# Substitutions in a minibinder against a CENP-V/GFA domain protein

The target was a CENP-V/GFA domain-containing protein from Teratosphaeriaceae.

Target sequence: MSSSKAPKTKVTKSSTCLCGSISFTVTGVDKGTVLCHCSNCQKISGSAFLHNYRFTDSTLNFTKGEDLVVKYVDSDTKSGKVLHRHFCSKCGSTLFILPQAFPGLSILCTGSMQDKTQPSFELFTENKSPWIGDVAAQKAKM

Starting binder sequence: MSKRKMKELMKVIYHIMEAAAFLPLPGRTQRKLYKAGQNAAKNPSPRNLKRLIKRVKIAAEEMKDDPTFRDSLKELKDILQ

Modelled complex:
């Protein structure tokens, strides 16, 4: 690809839980947002889907409350690959997911973030609630 | 194909779909690969698997620095012989 030699631009975005006890940043290559309609994402979000940023080549830096982060090890996945789902022990805010199969990938739940862009892709649409219309950006022409 | 081999195949197909969703592929490659994965997961016919393999090859070429699609391609071929 003609752009494979240019370094990817990294950005930093912030997240804070509902009660304010946990604050952290992600620094990485912003790959935009997706909606996931799988049943596990419905359960952890308490809604019809989970809206997530994807950041590659990323690091997380906690500014407050790292010790209040609870990890749920989600091993009940169709790929058999493990996801570490993280939330606040005090308020329950779903914060971030670290897929163990993809080192350097951070998935940030948008509910705790200020910027919530339109998703570019929807996952597990066979589980999508029928009252939800098309919410993802249209396919990019290449 | 044995029941065990079929389970192994489904896990690889779903891992490819996860990788398509999560890794930084061009959007057209991402959509075509994910759809090929969905079709193969629903019906792992020789035609659908051949199409999936084609899309995984394209993704592997676009993600040379990440072994995920190259390794998945190898796993698919090993399972399917």
């Amino acid at each position: 690809m003609s752009s494979s030699k240019a370094p990817k631009t990294k950005v930093t975005k912030s997240s804070t839980c509902l009660c304010g006890s946990i604050s952290f940043t992600v620094t990485g290559v912003d790959k935009g947002t997706v909606l996931c309609h799988c049943s596990n994402c419905q359960k952890i979000s308490g809604s019809a889907f989970l809206h997530n940023y994807r950041f590659t080549d990323s690091t997380l830096n906690f500014t407050k409350g790292e010790d209040l982060v609870v990890k749920y090890v989600d091993s009940d996945t169709k790929s058999g690959k493990v996801l570490h789902r993280h939330f606040c022990s005090k308020c329950g805010s779903t914060l971030f997911i670290l897929p163990q199969a993809f080192p350097g990938l951070s998935i940030l739940c948008t509910g705790s973030m200020q910027d919530k862009t339109q998703p570019s892709f929807e996952l597990f649409t066979e589980n999508k609630s029928p009252w939800i219309g098309d919410v993802a950006a249209q396919k990019a022409k290449m | 194909m044995s029941k065990r081999k079929m389970k192994e195949l489904m896990k690889v197909i779903y891992h490819i779909m996860e990788a398509a969703a999560f890794l930084p592929l061009p959007g057209r490659t991402q959509r075509k690969l994910y759809k090929a994965g969905q079709n193969a997961a629903k019906n792992p016919s020789p035609r659908n698997l051949k199409r999936l393999i084609k899309r995984v090859k394209i993704a592997a070429e676009e993600m040379k620095d990440d072994p995920t699609f190259r390794d998945s391609l190898k796993e698919l071929k090993d399972i399917l012989q």

All structures and binding effects described here were computed, not measured.

## R28K/R31Q/Y34S

The first candidate changed the binder's second helix, where Arg28 lay against target Met142 and Arg31 against Phe121. Tyr34 covered target Phe121 and Leu123 and hydrogen-bonded to the Phe124 backbone. Modelled with the target, the variant appeared a much weaker binder. Lys28 only grazed target Ala140, while Gln31 and Ser34 made no lasting contact, suggesting that these small polar side chains left the hydrophobic patch uncovered.

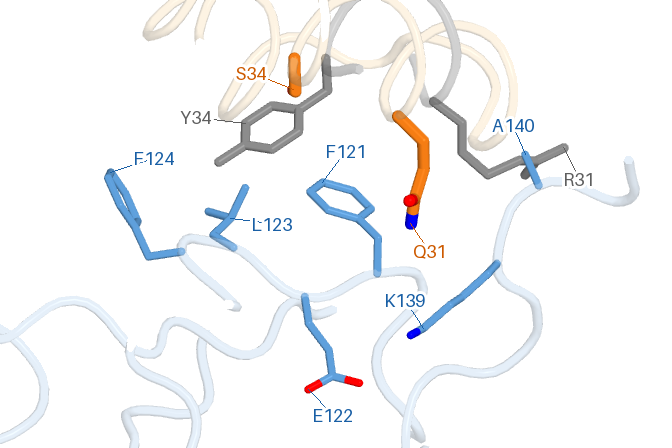
R31Q and Y34S near target Phe121, Leu123 and Phe124, with old side chains gray, new ones orange and target residues blue. In every panel, a dashed line is a polar contact in that particular model; the discussion ignores those that don't recur across predictions.

## Y14R/L23M/T68E

In the starting binder, first-helix Tyr14 rested on target Lys78 and Ser79, loop residue Leu23 met target Phe102, and fourth-helix Thr68 brushed that same ring. Basically, these substitutions pushed predicted binding sharply downward. The variant could not be placed reliably on the target, so there were no new contacts to interpret. An arginine beside target Lys78 might be repelled, but that remains conjecture.

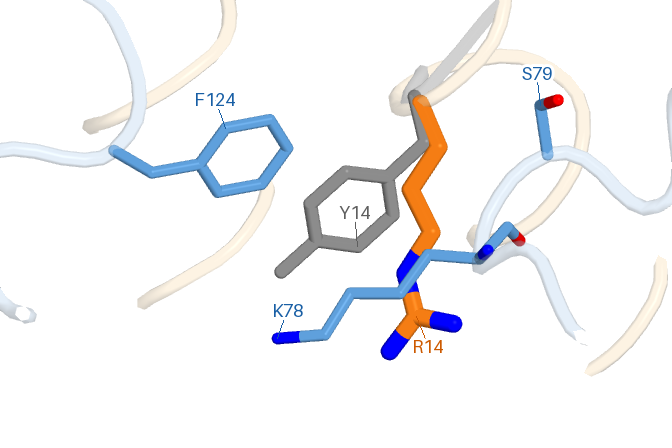
Y14R near target Lys78, Ser79 and Phe124, with the variant overlaid on the earlier pose.

## A19V/Y34I/Q38T

Binder Ala19, in the first helix, touched target Phe102. Tyr34 sat on target Phe121 and Leu123, and Gln38 skimmed Thr125 and Glu126. The outcome for predicted engagement of the target was a loss. Val19 and Ile34 kept the packing partners, Thr38 stayed marginal, and Tyr14 gained a hydrogen bond to target Glu126. However, isoleucine could not bond to the target's Phe124 backbone, and Arg31 left Phe121, either of which may have contributed.

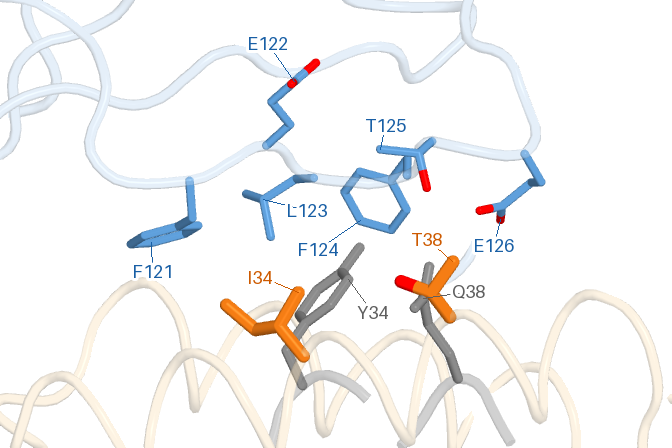
Y34I and Q38T beside target Phe121 through Glu126.

## E18D

Glu18, on the binder's first helix, hydrogen-bonded to target Ser79 and leaned on Phe102. The modelled E18D variant seemed about equal as a binder, and the parent sequence was kept. Aspartate preserved both interactions, adding packing on target Lys78 and hydrogen bonds to the backbone of Lys78 and Ser79. This loop apparently accommodated either length of acidic side chain, and the extra contacts brought no evident benefit.

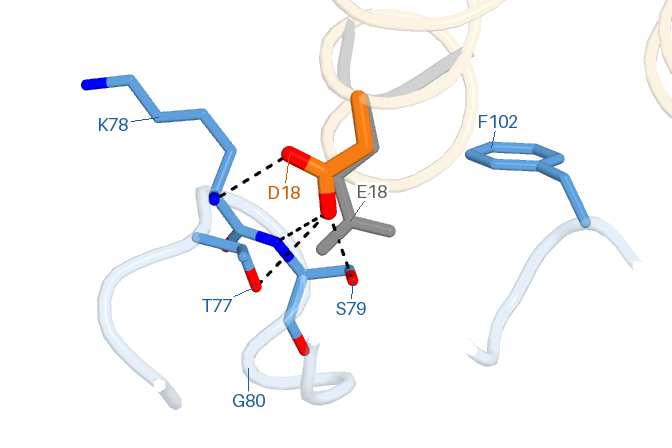
E18D near target Lys78, Ser79 and Phe102, with the old binder overlaid on the new pose.

## Q30E

Gln30, in the binder's second helix, lay against target Phe121. Q30E pushed predicted binding upward, and this candidate became the parent sequence. Glu30 formed salt bridges with Lys31 and Arg54 on the target's strands, and binder Leu23 gained a backbone hydrogen bond to that lysine. Glutamate is nearly the same shape as glutamine, so the gain most likely came from placing a negative charge beside a basic patch.

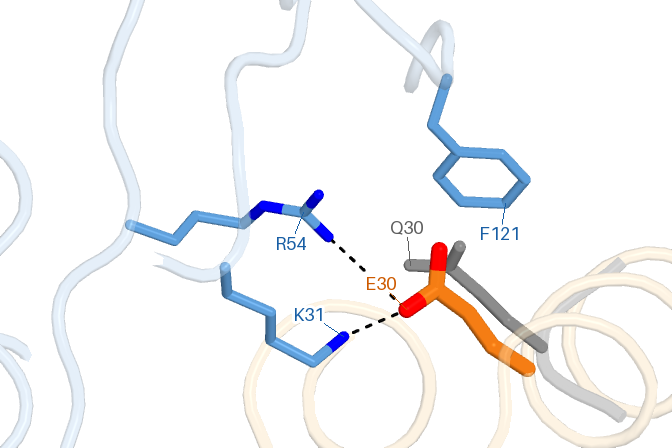
Q30E with target Lys31, Arg54 and Phe121.

## E18I/A19Y/P24Y

Binder Glu18 bonded to target Ser79 and, like Ala19, touched Phe102, while loop residue Pro24 lay lightly against target Lys31 and Thr56. The result for predicted engagement was a large loss. Ile18 packed on target Phe102 and Phe124 but gave up the Ser79 bond, Tyr19 stayed on Phe102, and Tyr24 found no stable partner. Binder Leu23 and Glu30 both lost hold of target Lys31, and Leu23 traded Phe102 for Leu105, suggesting that the added bulk or the missing proline disturbed the loop.

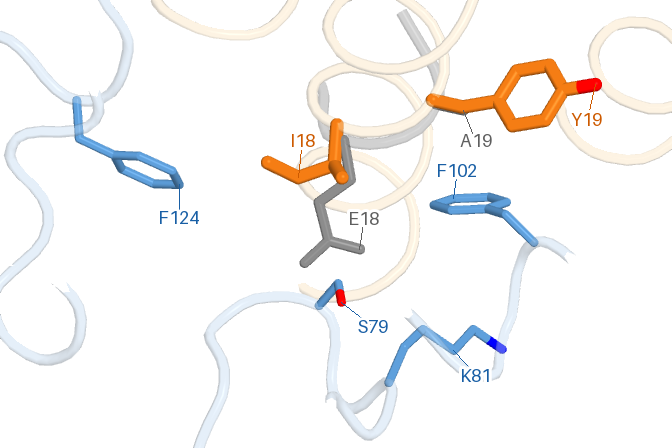
E18I and A19Y near target Ser79, Lys81, Phe102 and Phe124.

## K11R/F22L/Y34H

Binder Lys11 touched target Ser79, and Phe22, at the end of the first helix, nestled among target Pro99, Phe102, Leu105 and Ile107. Tyr34 tied into the target's Phe121 to Phe124 stretch. In the model, this variant looked a far weaker binder. Arg11 and Leu22 kept the old partners, and Leu22 added target Arg54. His34 still packed, but bonded to the backbone of target Glu122 instead of Phe124. That switch may have mattered, though such similar contacts hardly explain the size of the drop.

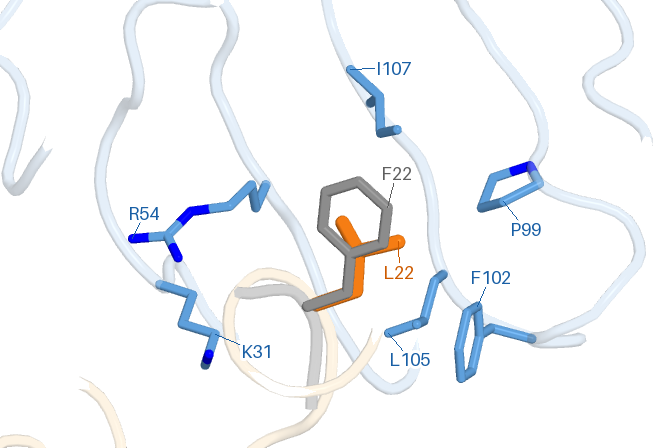
F22L among target Arg54, Pro99, Phe102, Leu105 and Ile107.

## H15F/F22G/L25I

In the binder's first helix, His15 lay against target Lys81 and Phe102, and Phe22 occupied the hydrophobic patch around Leu105. Loop residue Leu25 grazed target Lys31. Together, the substitutions moved predicted binding upward, and they were carried forward alongside Q30E.

Phe15 and Ile25 kept the same partners, while Gly22 only brushed target Lys31, Thr56 and Leu105. In this complex, the backbones of binder Ala20, Ala21 and Leu23 all hydrogen-bonded to target Lys31. Glycine may have let the helix end settle against that lysine, whose charge would suit exposed carbonyls. Phenylalanine may also have suited target Phe102 better than histidine did, and the contributions could not be separated.

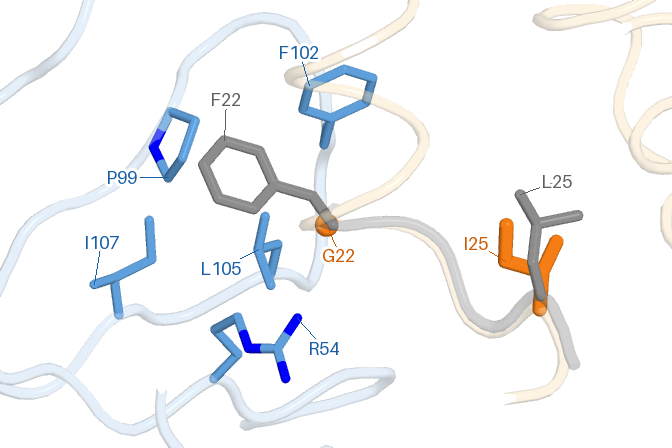
F22G and L25I, with target Arg54, Pro99, Phe102, Leu105 and Ile107.

## G22M/E30Q/K32A

In the new parent sequence, Gly22 made only glancing contacts, Glu30 paired with target Lys31 and Arg54, and second-helix Lys32 had no regular partner. The outcome for computed engagement was a loss. Met22 packed against target Arg54, Phe102, Leu105 and Ile107, while Ala32 made no lasting contact. Gln30 kept target Phe121 but not the salt bridges, and the backbone bonds to target Lys31 vanished. Hydrophobic packing apparently failed to repay those polar losses, consistent with the earlier gain from Q30E.

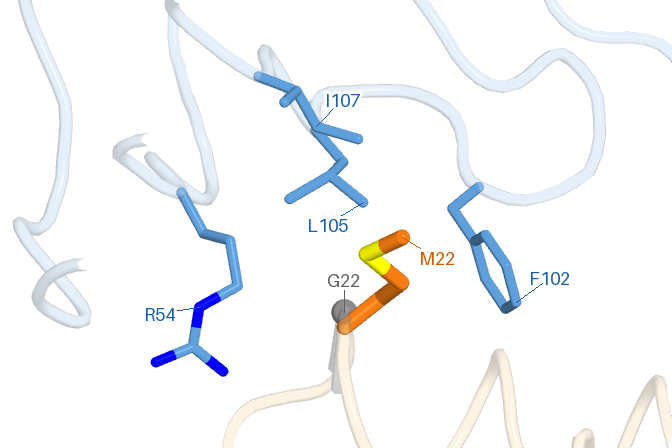
G22M against target Arg54, Phe102, Leu105 and Ile107.

## Y34F

Binder Tyr34 lay across target Phe121 and Leu123 while bonding to the Phe124 backbone. Modelled in the complex, Y34F seemed a weaker binder. Phenylalanine kept the packing but not the hydrogen bond. Elsewhere, binder Arg31 regained target Phe121 and Pro24 left target Thr56. Because only a hydroxyl had been removed, this was good evidence that the tyrosine's polar tip contributed something beyond its ring.

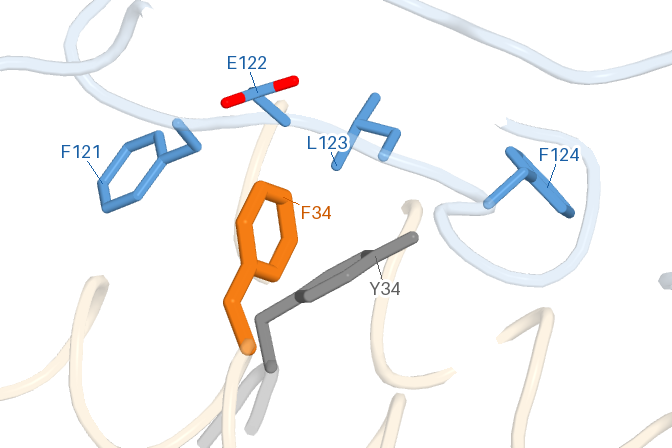
Y34F beside target Phe121, Glu122, Leu123 and Phe124.

## G22F/R28E/Q38R

Binder Gly22 sat lightly on the target, Arg28 now had no consistent partner, and Gln38 hydrogen-bonded to target Thr125. Basically, this combination pushed predicted binding downward. Phe22 packed on target Arg54, Phe102, Leu105 and Ile107, Glu28 remained unengaged, and Arg38 kept the Thr125 bond, while binder Pro24 slipped off target Thr56. The contacts gave no clear cause, but once again a candidate that refilled the patch at position 22 fell short.

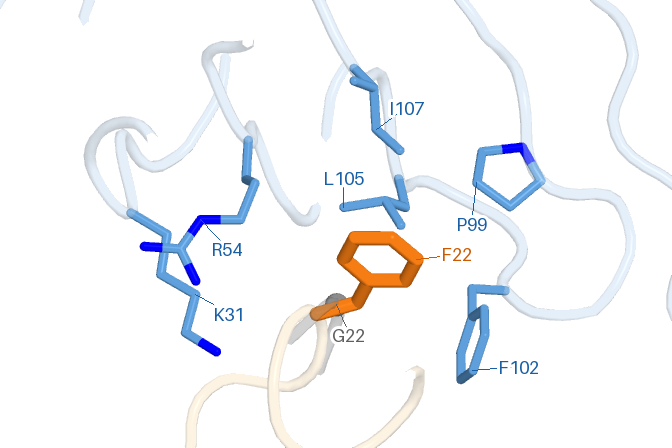
G22F among target Lys31, Arg54, Pro99, Phe102, Leu105 and Ile107.

## Y34K

This candidate replaced binder Tyr34, with its ring on target Phe121 and Leu123 and its hydrogen bond to Phe124. The effect on predicted engagement was a large loss. Lys34 retained only target Phe121. Binder Ala21 lost its backbone bonds to target Lys31 and Arg54, although Tyr14, Phe15 and Glu18 picked up some packing. A flexible, charged chain was probably a poor cover for this hydrophobic surface, which would explain why it fared worse than phenylalanine.

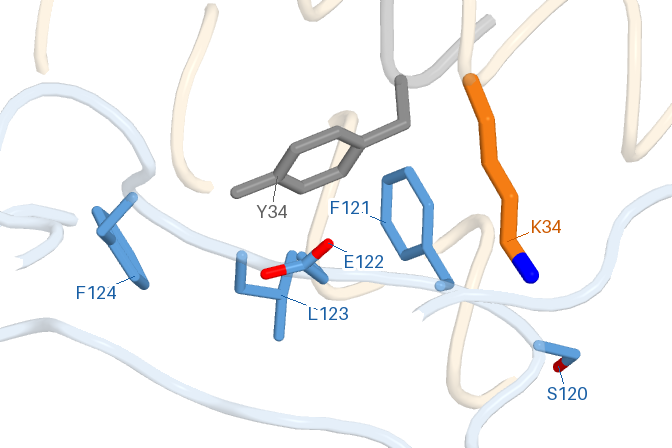
Y34K beside target Ser120 through Phe124.

## Y14F/E18D/I25R

Binder Tyr14 now touched target Lys78, Ser79 and Phe124 and hydrogen-bonded to Glu126. Glu18 met target Ser79 and Phe102, and Ile25 grazed Lys31. The modelled variant appeared a much weaker binder, and its pose shifted. Phe14 lost target Phe124 and Glu126, while Asp18 kept its partners. Arg25 lay against target Lys31 and Gly32, bonding to the lysine's backbone, and binder Glu30 lost its salt bridge there. Since E18D alone had been neutral in an earlier parent sequence, the missing hydroxyl or the added positive charge seemed likelier causes.

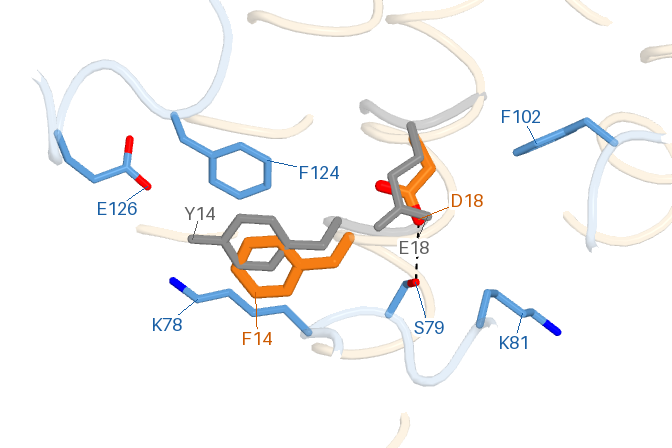
Y14F and E18D near target Lys78, Ser79, Phe102, Phe124 and Glu126.

## A19G/A21V/L23V

Binder Ala19 and Leu23 both touched target Phe102, and Ala21 touched target Leu123. The Ala21 backbone bonded to target Lys31 and Arg54, and that of Leu23 to Lys31. These substitutions drove predicted binding steeply downward. Gly19 hardly reached Phe102 and Val23 lost it. Val21 kept Arg54 and Leu123 and added target Val34, but the backbone bonds and salt bridge to target Lys31 disappeared. Branched valines may have fitted this turn poorly, while the smaller residues uncovered Phe102.

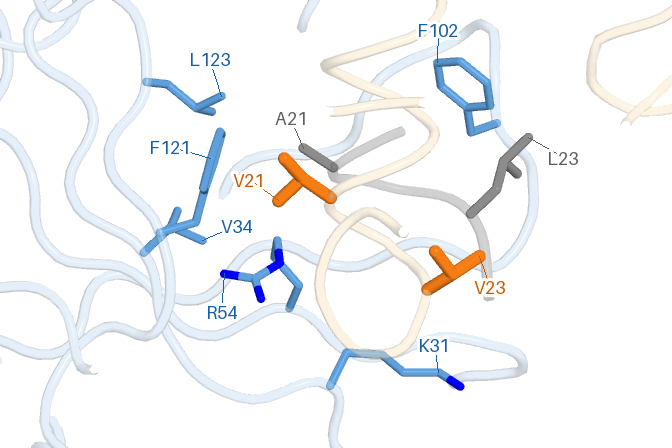
A21V and L23V near target Lys31, Val34, Arg54, Phe102 and Leu123.

## I25F

Ile25, in the binder's loop, made only slight contact with target Lys31. The outcome of I25F for predicted engagement was a large loss. Phe25 was just as peripheral, yet binder Ala20 and Ala21 lost their backbone bonds to target Lys31, and Pro24 left target Thr56. The effect was probably indirect, with the larger ring altering how the loop sat.

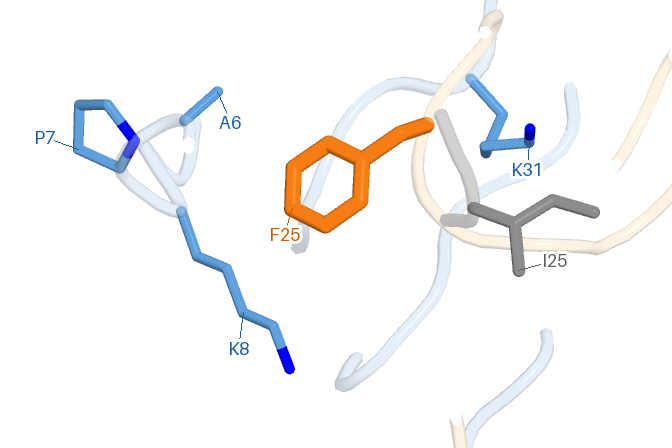
I25F near target Ala6, Pro7, Lys8 and Lys31, with the old binder overlaid on the new pose.

## T68D

Thr68, on the binder's fourth helix, just reached target Phe102. Modelled with the target, T68D seemed a weaker binder. Asp68 packed more definitely against the ring, while binder Ala20 lost its backbone bond to target Lys31. A carboxylate pressed against a nonpolar surface sheds water without gaining a charge partner, which may explain why closer contact did not help.

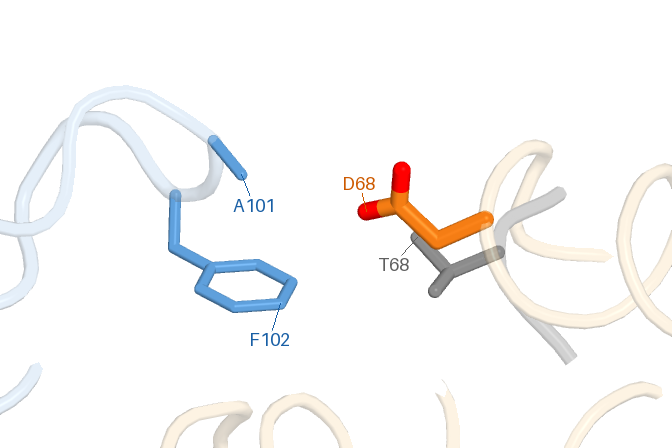
T68D beside target Ala101 and Phe102.

## L23G

Binder Leu23 put its side chain on target Phe102 and bonded through its backbone to target Lys31. Basically, L23G pushed predicted binding far downward. Gly23 kept the backbone bond, and Ile25 added one, but the Phe102 packing disappeared, as did the bonds from binder Ala20 and Ala21 to target Lys31. Leucine probably both covered the ring and steadied the turn.

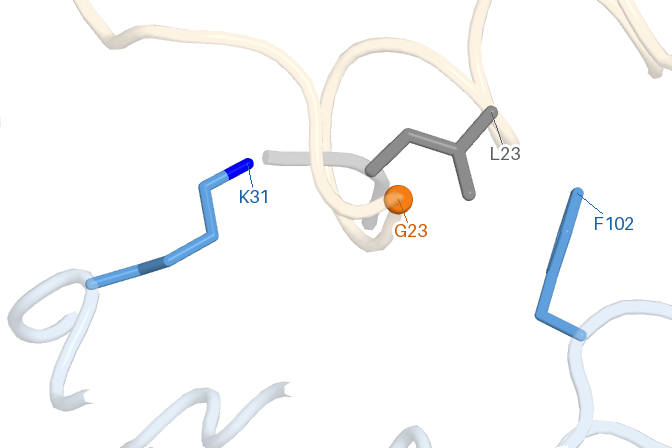
L23G with target Lys31 and Phe102.

## The resulting design and the target's preferences

The best design carried H15F/F22G/L25I/Q30E. It was predicted to bind far better than the starting sequence, with a confidently modelled interface.

Final binder sequence: MSKRKMKELMKVIYFIMEAAAGLPIPGRTERKLYKAGQNAAKNPSPRNLKRLIKRVKIAAEEMKDDPTFRDSLKELKDILQ

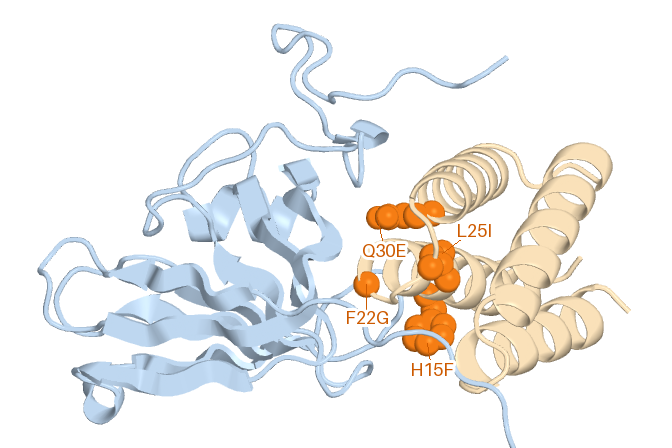
The final complex, with the target pale blue, the binder pale orange and the substituted side chains as orange spheres.

The predictions favored glutamate at binder position 30, facing target Lys31 and Arg54, supported by backbone hydrogen bonds from Ala20, Ala21 and Leu23. They favored tyrosine at 34, with its ring on target Phe121 and Leu123 and its hydroxyl available to the Phe124 backbone. Target Phe102 was best served by nonpolar neighbours, most clearly binder Leu23, alongside Phe15 and Ala19. Near target Ser79, either glutamate or aspartate suited position 18.

Phe15, Gly22 and Ile25 were favored as a set, and Tyr14 was only ever replaced in combination, so their individual roles remained less certain. The predictions argued against phenylalanine at 25, aspartate at 68, glycine at 23 and every tested replacement for Tyr34. Extra packing offered no predicted advantage in candidates that gave up the polar network around target Lys31.